Engineer: The target is a MoaD/ThiS family protein from Thermoprotei: MVVVKVFGYIADIVGWDEKSVDVKGEAELRELLESIVEQEKLVRIIELIGKGQAKILVNGVEASLSTIMQQGDEVAIIPLPSGG

The starting binder is a nanobody, numbered sequentially along its chain: QVQLQESGGGLVQAGGSLRLSCAASGRTDSIKAVGWFRQAPGKEREFVATIRFKADITYYTDSVKGRFTISRDNAKNTVYLQMNSLKPDDTAVYYCAAMAGPKSGSESEDEYDYWGQGTQVTVSS

Here is the predicted structure of the unmutated complex.
């Protein structure tokens, strides 16, 4: 019931553009991504975010990997142009 | 060491239901997730569903969404796969698998450290 969408070359990294997961307890976005993204690819995404080359939106608002997910949330992982 | 034992397989008519169980024993405190895979005759084993024990995060392959439910009972160290609205295409040997340690992903067999022996599910038309 949480939908995760991936855009641009990030979809090429993970090999898909949309997946859904369900959460019953309290889960951070990182934990939710760990369920659907393989370790090496997740590390690459986290590096891109740290370099300002990608961002995560939750329900259209920029969010961090520590954001607590709720039923019905929509996650977008979006590439950013670096610098210029 | 972790040992996994599946049960609950059998023969069922299309439209019917079965509940599979995956009982874990041994060092069960190391288990972070349990997944179900299935292998039909002549096909590669494919991912069905997973549950991660932190927050009971569940994820399903598209072909079983809405029909199958994965759940667990902490007190019994047991994970269940409730299979409803069964179709002949669901016929397969079903395997449970356990993920120990900090691993990411769900669909690759390489992410699971321990495997059960499998239980046959046969759906007749």
């Amino acid at each position: 019931m949480v939908v995760v969408k991936v855009f641009g070359y990030i979809a090429d990294i993970v090999g898909w553009d949309e997946k859904s997961v369900d959460v019953k307890g309290e889960a951070e976005l990182r934990e939710l991504l760990e369920s659907i993204v393989e370790q090496e690819k997740l590390v690459r995404i986290i590096e891109l975010i740290g370099k300002g080359q990608a961002k995560i939106l939750v329900n259209g608002v920029e969010a961090s990997l520590s954001t607590i997910m709720q039923q019905g949330d929509e996650v977008a992982i979006i590439p950013l142009p670096s610098g210029g | 060491q972790v040992q996994l034992q599946e049960s609950g397989g059998g023969l069922v008519q299309a439209g019917g239901s079965l509940r599979l169980s995956c009982a874990a024993s041994g060092r069960t405190d190391s288990i972070k997730a349990v997944g179900w895979f299935r292998q039909a005759p002549g096909k590669e084993r494919e991912f069905v569903a997973t549950i991660r024990f932190k927050a009971d995060i569940t994820y399903y392959t598209d072909s079983v969404k809405g029909r199958f439910t994965i759940s667990r009972d902490n007190a019994k160290n047991t994970v269940y796969l409730q299979m409803n609205s069964l179709k002949p295409d669901d016929t397969a040997v079903y395997y449970c698998a356990a993920m120990a340690g900090p691993k990411s992903g769900s669909e690759s067999e390489d992410e699971y450290d321990y495997w059960g022996q499998g239980t046959q599910v046969t759906v007749s038309s």

How does it sit?

Analyst: Its CDR2 loop pairs backbone to backbone with the target at Asp22, Lys24 and Gly25, and leans on the helix from Glu31 to Ile36. CDR3 meets the end of that helix and forms a salt bridge to target Lys19. All structures and shifts in binding here come from prediction, not measurement.

Engineer: Take Ala55Leu/Ile57Val/Ser104Arg. Binder Ala55 lies against target Gly25 and Ala27, Ile57 against Val23, Ala27 and Glu31, and Ser104 hydrogen-bonds to the backbone of Glu34 and Val37. What happens?

Analyst: The design ranks far lower, with no reliable placement on the target. The damage can't be assigned to any one change, and the start remains the baseline.

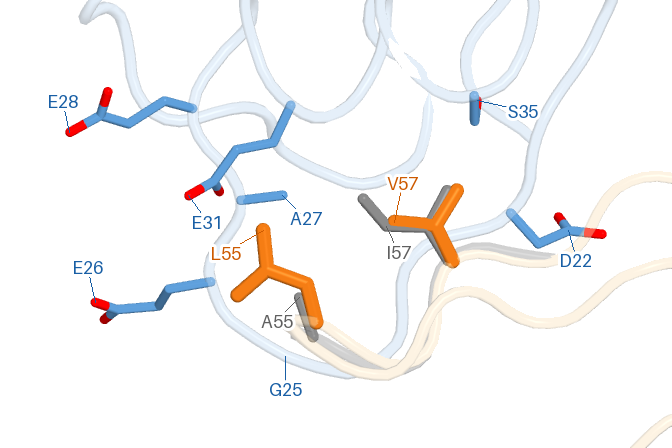
Ala55Leu and Ile57Val, overlaid on the earlier pose near target Gly25, Ala27 and Glu31, with old side chains gray, new ones orange and target residues blue. Throughout, dashed lines are the polar contacts of just the one model drawn; the description keeps to bonds found in a majority of the models.

Engineer: What about Ile57Ser alone, at the contact with target Val23, Ala27 and Glu31?

Analyst: It is predicted to be very harmful, leaving the binding mode uncertain. A small polar serine probably can't cover that largely nonpolar patch.

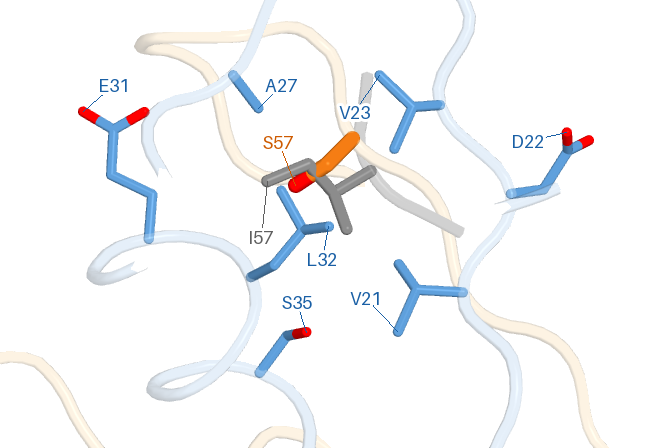
Ile57Ser with target Val23, Ala27 and Glu31.

Engineer: Consider Ala55Leu/Thr58Ile/Tyr59Val. Ala55 sits by target Gly25 and Ala27, Thr58 pairs with the backbone of Asp22, and Tyr59 touches Lys19, Val21 and Ile36.

Analyst: Computed binding goes down sharply, and no convincing arrangement emerges. Ala55Leu has now appeared in both combinations, but its own effect is unknown.

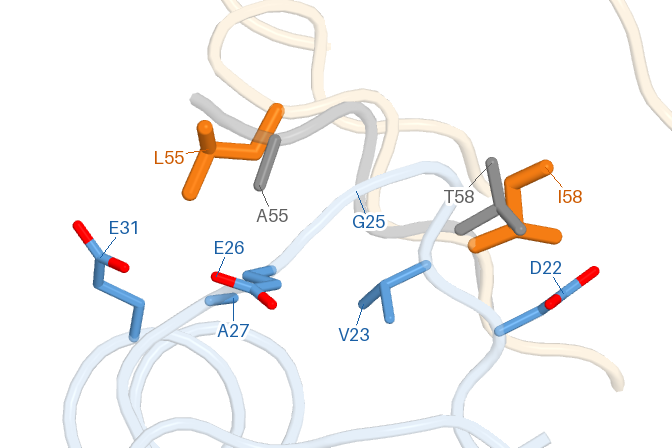
Ala55Leu and Thr58Ile near target Asp22, Gly25 and Ala27.

Engineer: And Tyr59Asn? The tyrosine hydrogen-bonds to target Lys19 and rests on it, Val21 and Ile36.

Analyst: The modelled interaction gets weaker. Asparagine finds a hydrogen bond to target Ser35 but gives up the tyrosine's contacts, and binder Arg52, Ser104 and Ser106 lose bonds to the helix backbone. A short amide seems a poor substitute for the ring's broad surface.

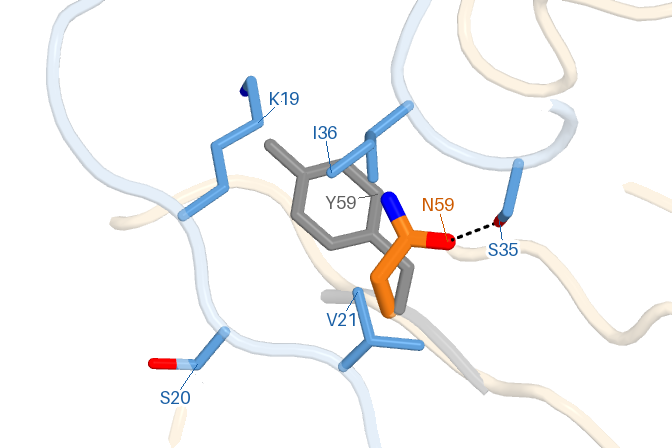
Tyr59Asn with target Lys19, Val21, Ser35 and Ile36.

Engineer: Binder Arg52 lies on target Ser35 and hydrogen-bonds to the backbone of Glu34. How does Arg52Asn fare?

Analyst: It ranks much lower, and its position on the target is unclear. Asparagine may be too small to span the gap to the helix.

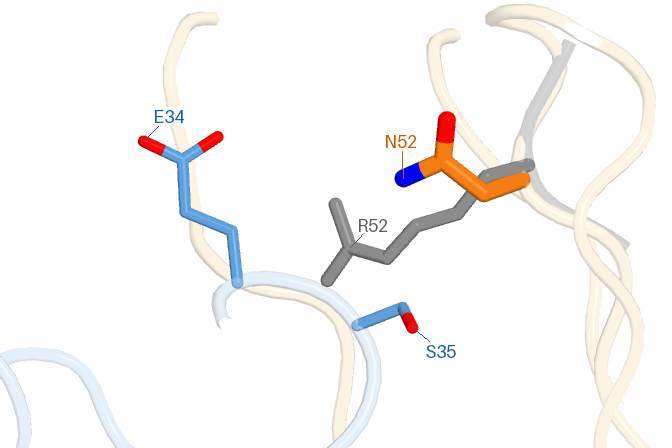
Arg52Asn beside target Glu34 and Ser35.

Engineer: What does Ser104Gly do? The serine touches target Glu34 and Gln39, besides bonding to the backbone of Glu34 and Val37.

Analyst: Computed binding goes down steeply. Glycine only grazes those residues and Glu38. Losing the side chain removes contact and may also loosen the loop, since the next binder residue is already glycine.

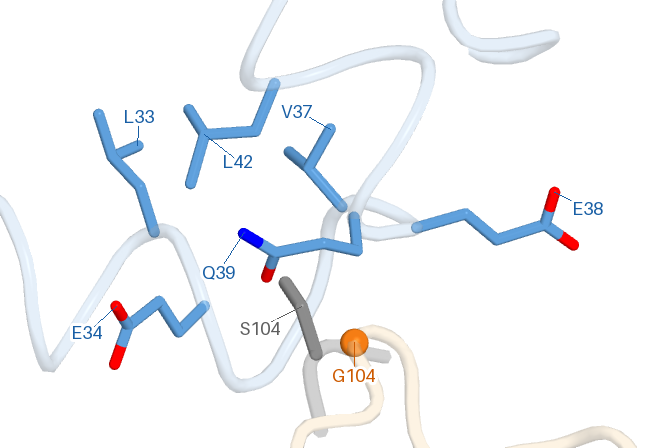
Ser104Gly with target Glu34, Val37, Glu38 and Gln39.

Engineer: And Ser104Tyr, replacing that same serine at the end of the target helix?

Analyst: It is predicted to be harmless, with no real gain, so the baseline stays. Tyrosine lacks the serine's hydrogen bonds but spreads over target Glu34, Glu38, Gln39 and Leu42, while binder Ser106 gains a backbone bond to Ser35. The added contact plausibly offsets the loss.

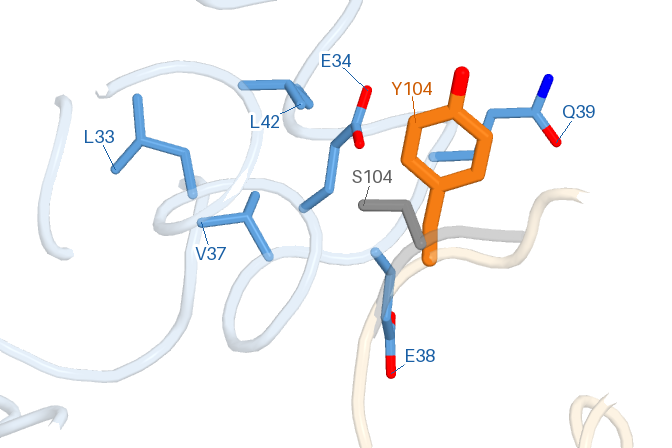
Ser104Tyr with target Glu34, Glu38, Gln39 and Leu42.

Engineer: Binder Asp56 rests against target Lys24. What about Asp56Tyr?

Analyst: The modelled interaction gets stronger, and this becomes the baseline. Tyr56 still lies against Lys24 and takes over the backbone hydrogen bond to it from binder Ala55, which also loses its packing against Gly25. An aromatic ring may suit the lysine's long hydrocarbon stem better than aspartate, which forms no salt bridge there.

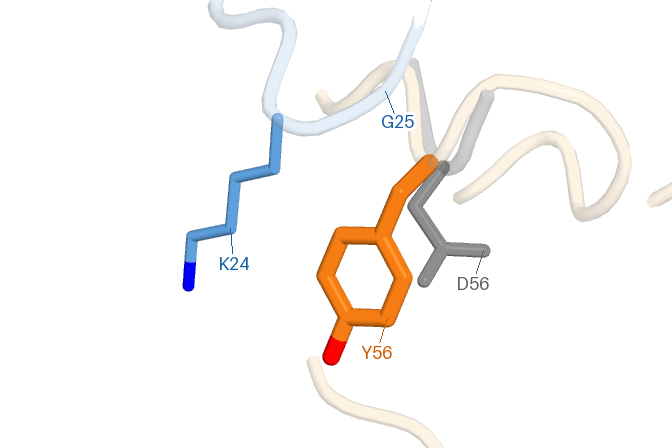
Asp56Tyr beside target Lys24 and Gly25.

Engineer: On that baseline, take Ile57Glu/Thr58Pro/Gly105Pro. Ile57 covers the target's Val23 patch, Thr58 pairs with Asp22, and Gly105 bonds backbone to backbone with Glu34 and Val37.

Analyst: The design ranks far lower and has no dependable pose. Proline lacks a backbone NH to donate, and glutamate would bring negative charge near target Glu31. Any of these changes could be responsible.

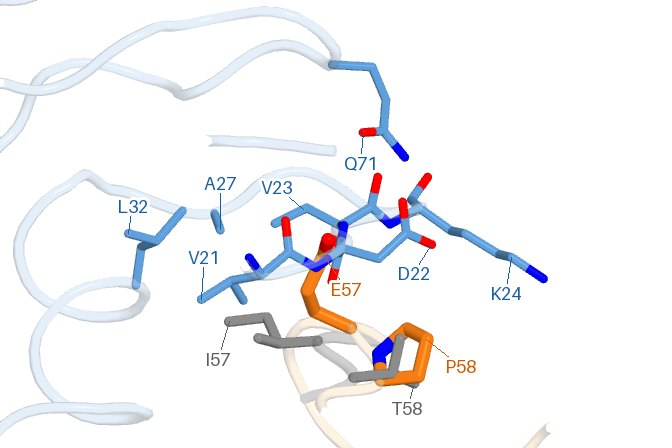
Ile57Glu and Thr58Pro, overlaid on the earlier pose near target Asp22, Val23 and Ala27.

Engineer: How about Ser104Thr? The serine now touches target Glu34, Glu38 and Gln39, still bonding to the backbone of Glu34 and Val37.

Analyst: Computed binding is about level, and the baseline holds. Threonine contacts Glu34 and Gln39 and bonds to the backbone of Val37 and Gln39. Keeping a hydroxyl probably lets it do much the same job.

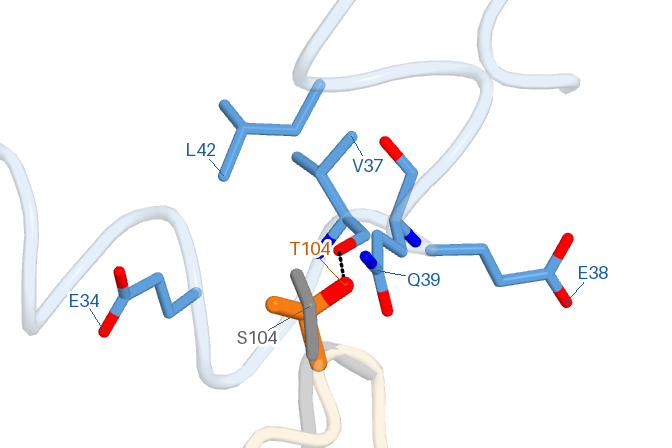
Ser104Thr with target Glu34, Val37 and Gln39.

Engineer: Binder Glu107 makes the salt bridge to target Lys19. What follows from Glu107Leu?

Analyst: The modelled interaction gets much weaker. Leucine settles against target Ser35 through Glu38, and binder Arg52 shifts toward Glu31, losing its bond to the Glu34 backbone. The charge pair apparently helps hold the binder in place, and nonpolar contact doesn't make up for it.

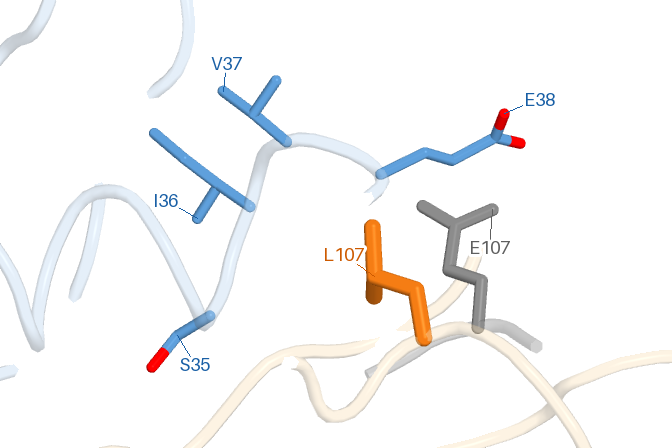
Glu107Leu near target Ser35, Ile36, Val37 and Glu38, with the old binder overlaid on the new pose.

Engineer: What if Ile57Tyr puts a ring where isoleucine meets target Val23, Ala27 and Glu31?

Analyst: That is predicted to be very harmful, and the complex can't be placed with confidence. Since serine also does badly, the site likely needs a particular fit, with tyrosine too bulky.

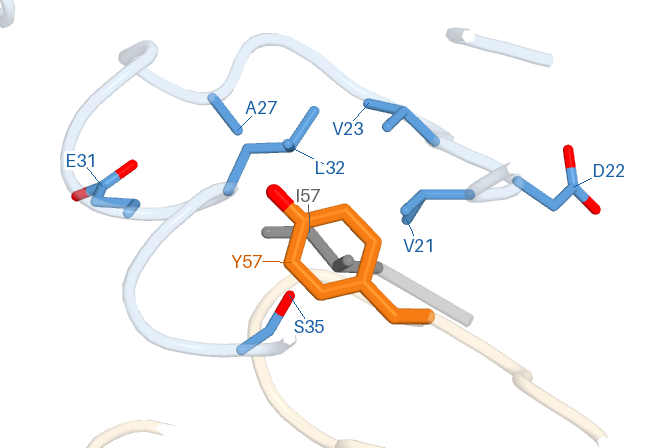
Ile57Tyr with target Val23, Ala27 and Glu31.

Engineer: Consider Lys54His/Ile57Met/Lys103Tyr. Lys54 forms a salt bridge with target Glu31, Ile57 sits in the neighbouring patch, and Lys103 just brushes Glu34.

Analyst: It ranks far below the baseline, without a trustworthy pose. It removes positive charge facing an acidic helix and also reshapes position 57, so the cause is unresolved.

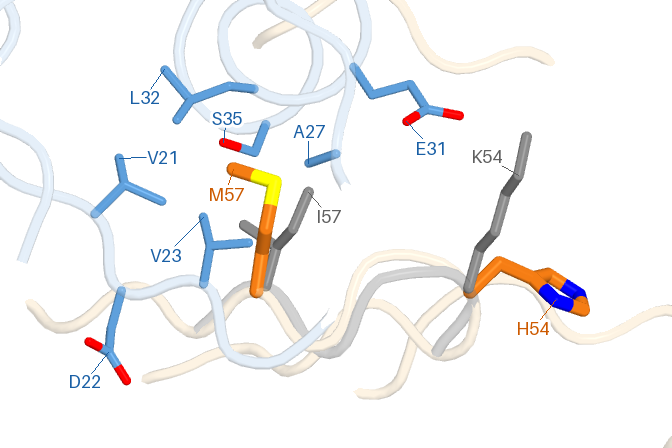
Lys54His and Ile57Met, overlaid on the earlier pose near target Val23, Ala27 and Glu31.

Engineer: And Ser104Gly with Tyr56 present? The serine has its backbone bonds to target Glu34 and Val37, and contacts with Glu38 and Gln39.

Analyst: Computed binding again goes down a long way. Glycine hardly reaches those residues, which supports the idea that this position needs a side chain.

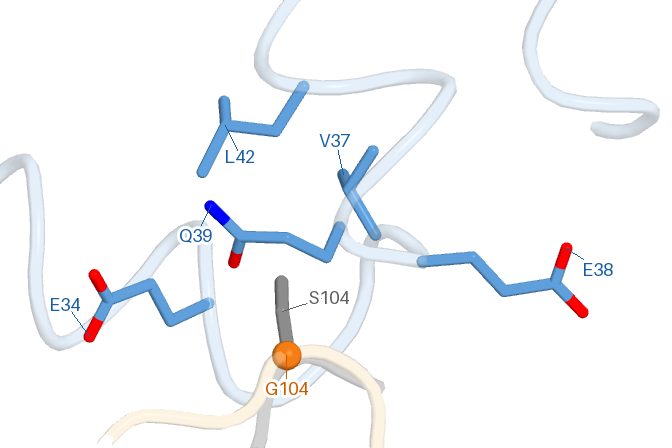
Ser104Gly near target Glu34, Val37, Glu38 and Gln39.

Engineer: What about Arg52Phe, where arginine lies on target Ser35 and bonds to the Glu34 backbone?

Analyst: It is predicted to be helpful and is carried into the baseline. Phenylalanine keeps only the Ser35 contact. Binder Ser104 and Ser106 gain bonds to the backbone of target Gln39 and Ser35 respectively, and binder Glu111 no longer sits close to the like charge of target Glu38. Together with the asparagine result, this suggests that bulk against Ser35 matters more than charge or hydrogen bonding.

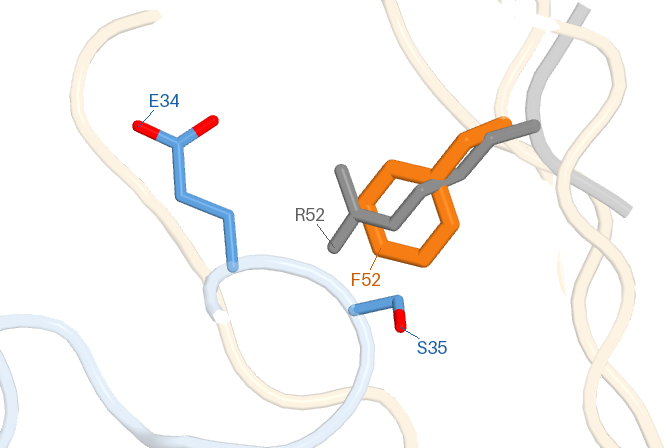
Arg52Phe beside target Glu34 and Ser35.

Engineer: With Phe52 in place, how does Ile57Ala do at the target's Val23, Ala27 and Glu31 patch?

Analyst: The design ranks much lower, and its docking is doubtful. Alanine is nonpolar but probably leaves a gap, so size seems to count as well as chemistry.

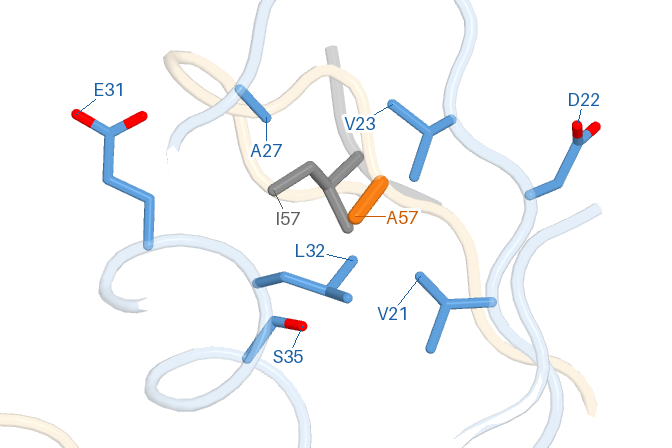
Ile57Ala with target Val23, Ala27 and Glu31.

Engineer: Binder Tyr59 now touches target Lys19, Ser20 and Ile36, and hydrogen-bonds to Lys19. What does Tyr59Phe do?

Analyst: It ranks about the same, so tyrosine stays. Phenylalanine keeps the packing without the hydrogen bond. Set beside asparagine, that points to the ring as the useful part.

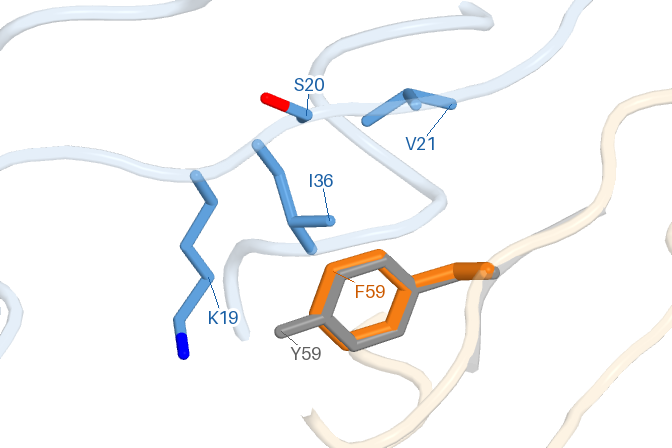
Tyr59Phe with target Lys19, Ser20 and Ile36.

Engineer: Take Thr58Ser/Ser104Thr/Ser108Arg. Thr58 pairs with target Asp22, Ser104 touches Glu34 and bonds to Val37 and Gln39, and Ser108 hydrogen-bonds to Glu38.

Analyst: Computed binding goes up, and all three changes are kept. Ser58 preserves the backbone pairing, and Thr104 the bonds to the Val37 and Gln39 backbone. Arg108 lies against target Glu38 and forms a salt bridge with Glu40, although binder Glu111 is near Glu38 again. The new charge pair is a plausible source of the gain, since Ser104Thr alone is neutral on an earlier baseline, but no design isolates it.

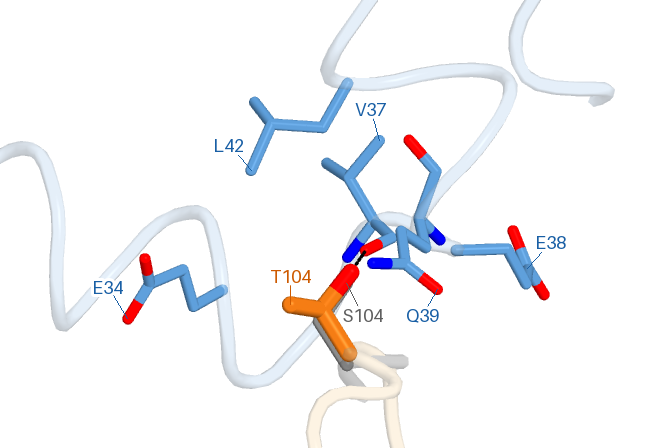
Ser104Thr with target Glu34, Val37, Glu38 and Gln39.

Engineer: Which design is best overall?

Analyst: The one carrying Arg52Phe/Asp56Tyr/Thr58Ser/Ser104Thr/Ser108Arg. It ranks far higher than the start, with a confidently predicted interface: QVQLQESGGGLVQAGGSLRLSCAASGRTDSIKAVGWFRQAPGKEREFVATIFFKAYISYYTDSVKGRFTISRDNAKNTVYLQMNSLKPDDTAVYYCAAMAGPKTGSEREDEYDYWGQGTQVTVSS

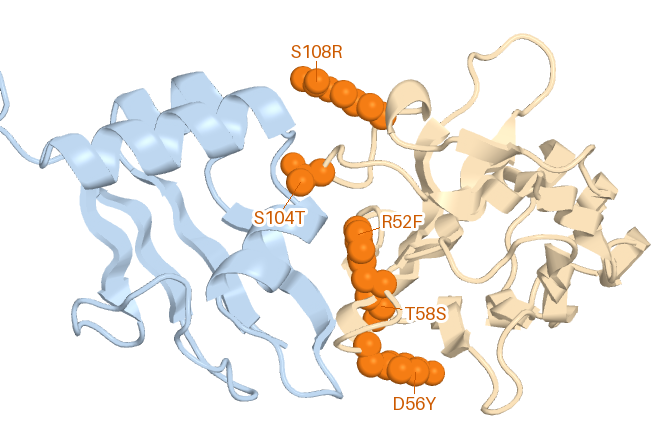
The final complex, with the target pale blue, the binder pale orange and side chains that differ from the start as orange spheres.

Engineer: So what does this target want from a binder?

Analyst: The predictions favor a CDR2 that pairs with the target backbone at Asp22, Lys24 and Gly25, with isoleucine at 57 filling the Val23 and Ala27 patch. They also favor aromatic rings at 52 against target Ser35, at 56 along Lys24, and at 59 over Lys19 and Ile36.

In CDR3, position 104 needs a side chain at the helix end, whether serine, threonine or tyrosine, while Gly105 and Ser106 bond to the helix backbone. Binder Glu107 should keep its pairing with target Lys19. Lys54 facing target Glu31 and Arg108 facing Glu40 complement the acidic surface, though neither is tested alone.

The changes to avoid are serine, alanine or tyrosine at 57, asparagine at 52 or 59, glycine at 104 and leucine at 107. Position 57 calls for the most care, since every design that replaces its isoleucine ranks far lower.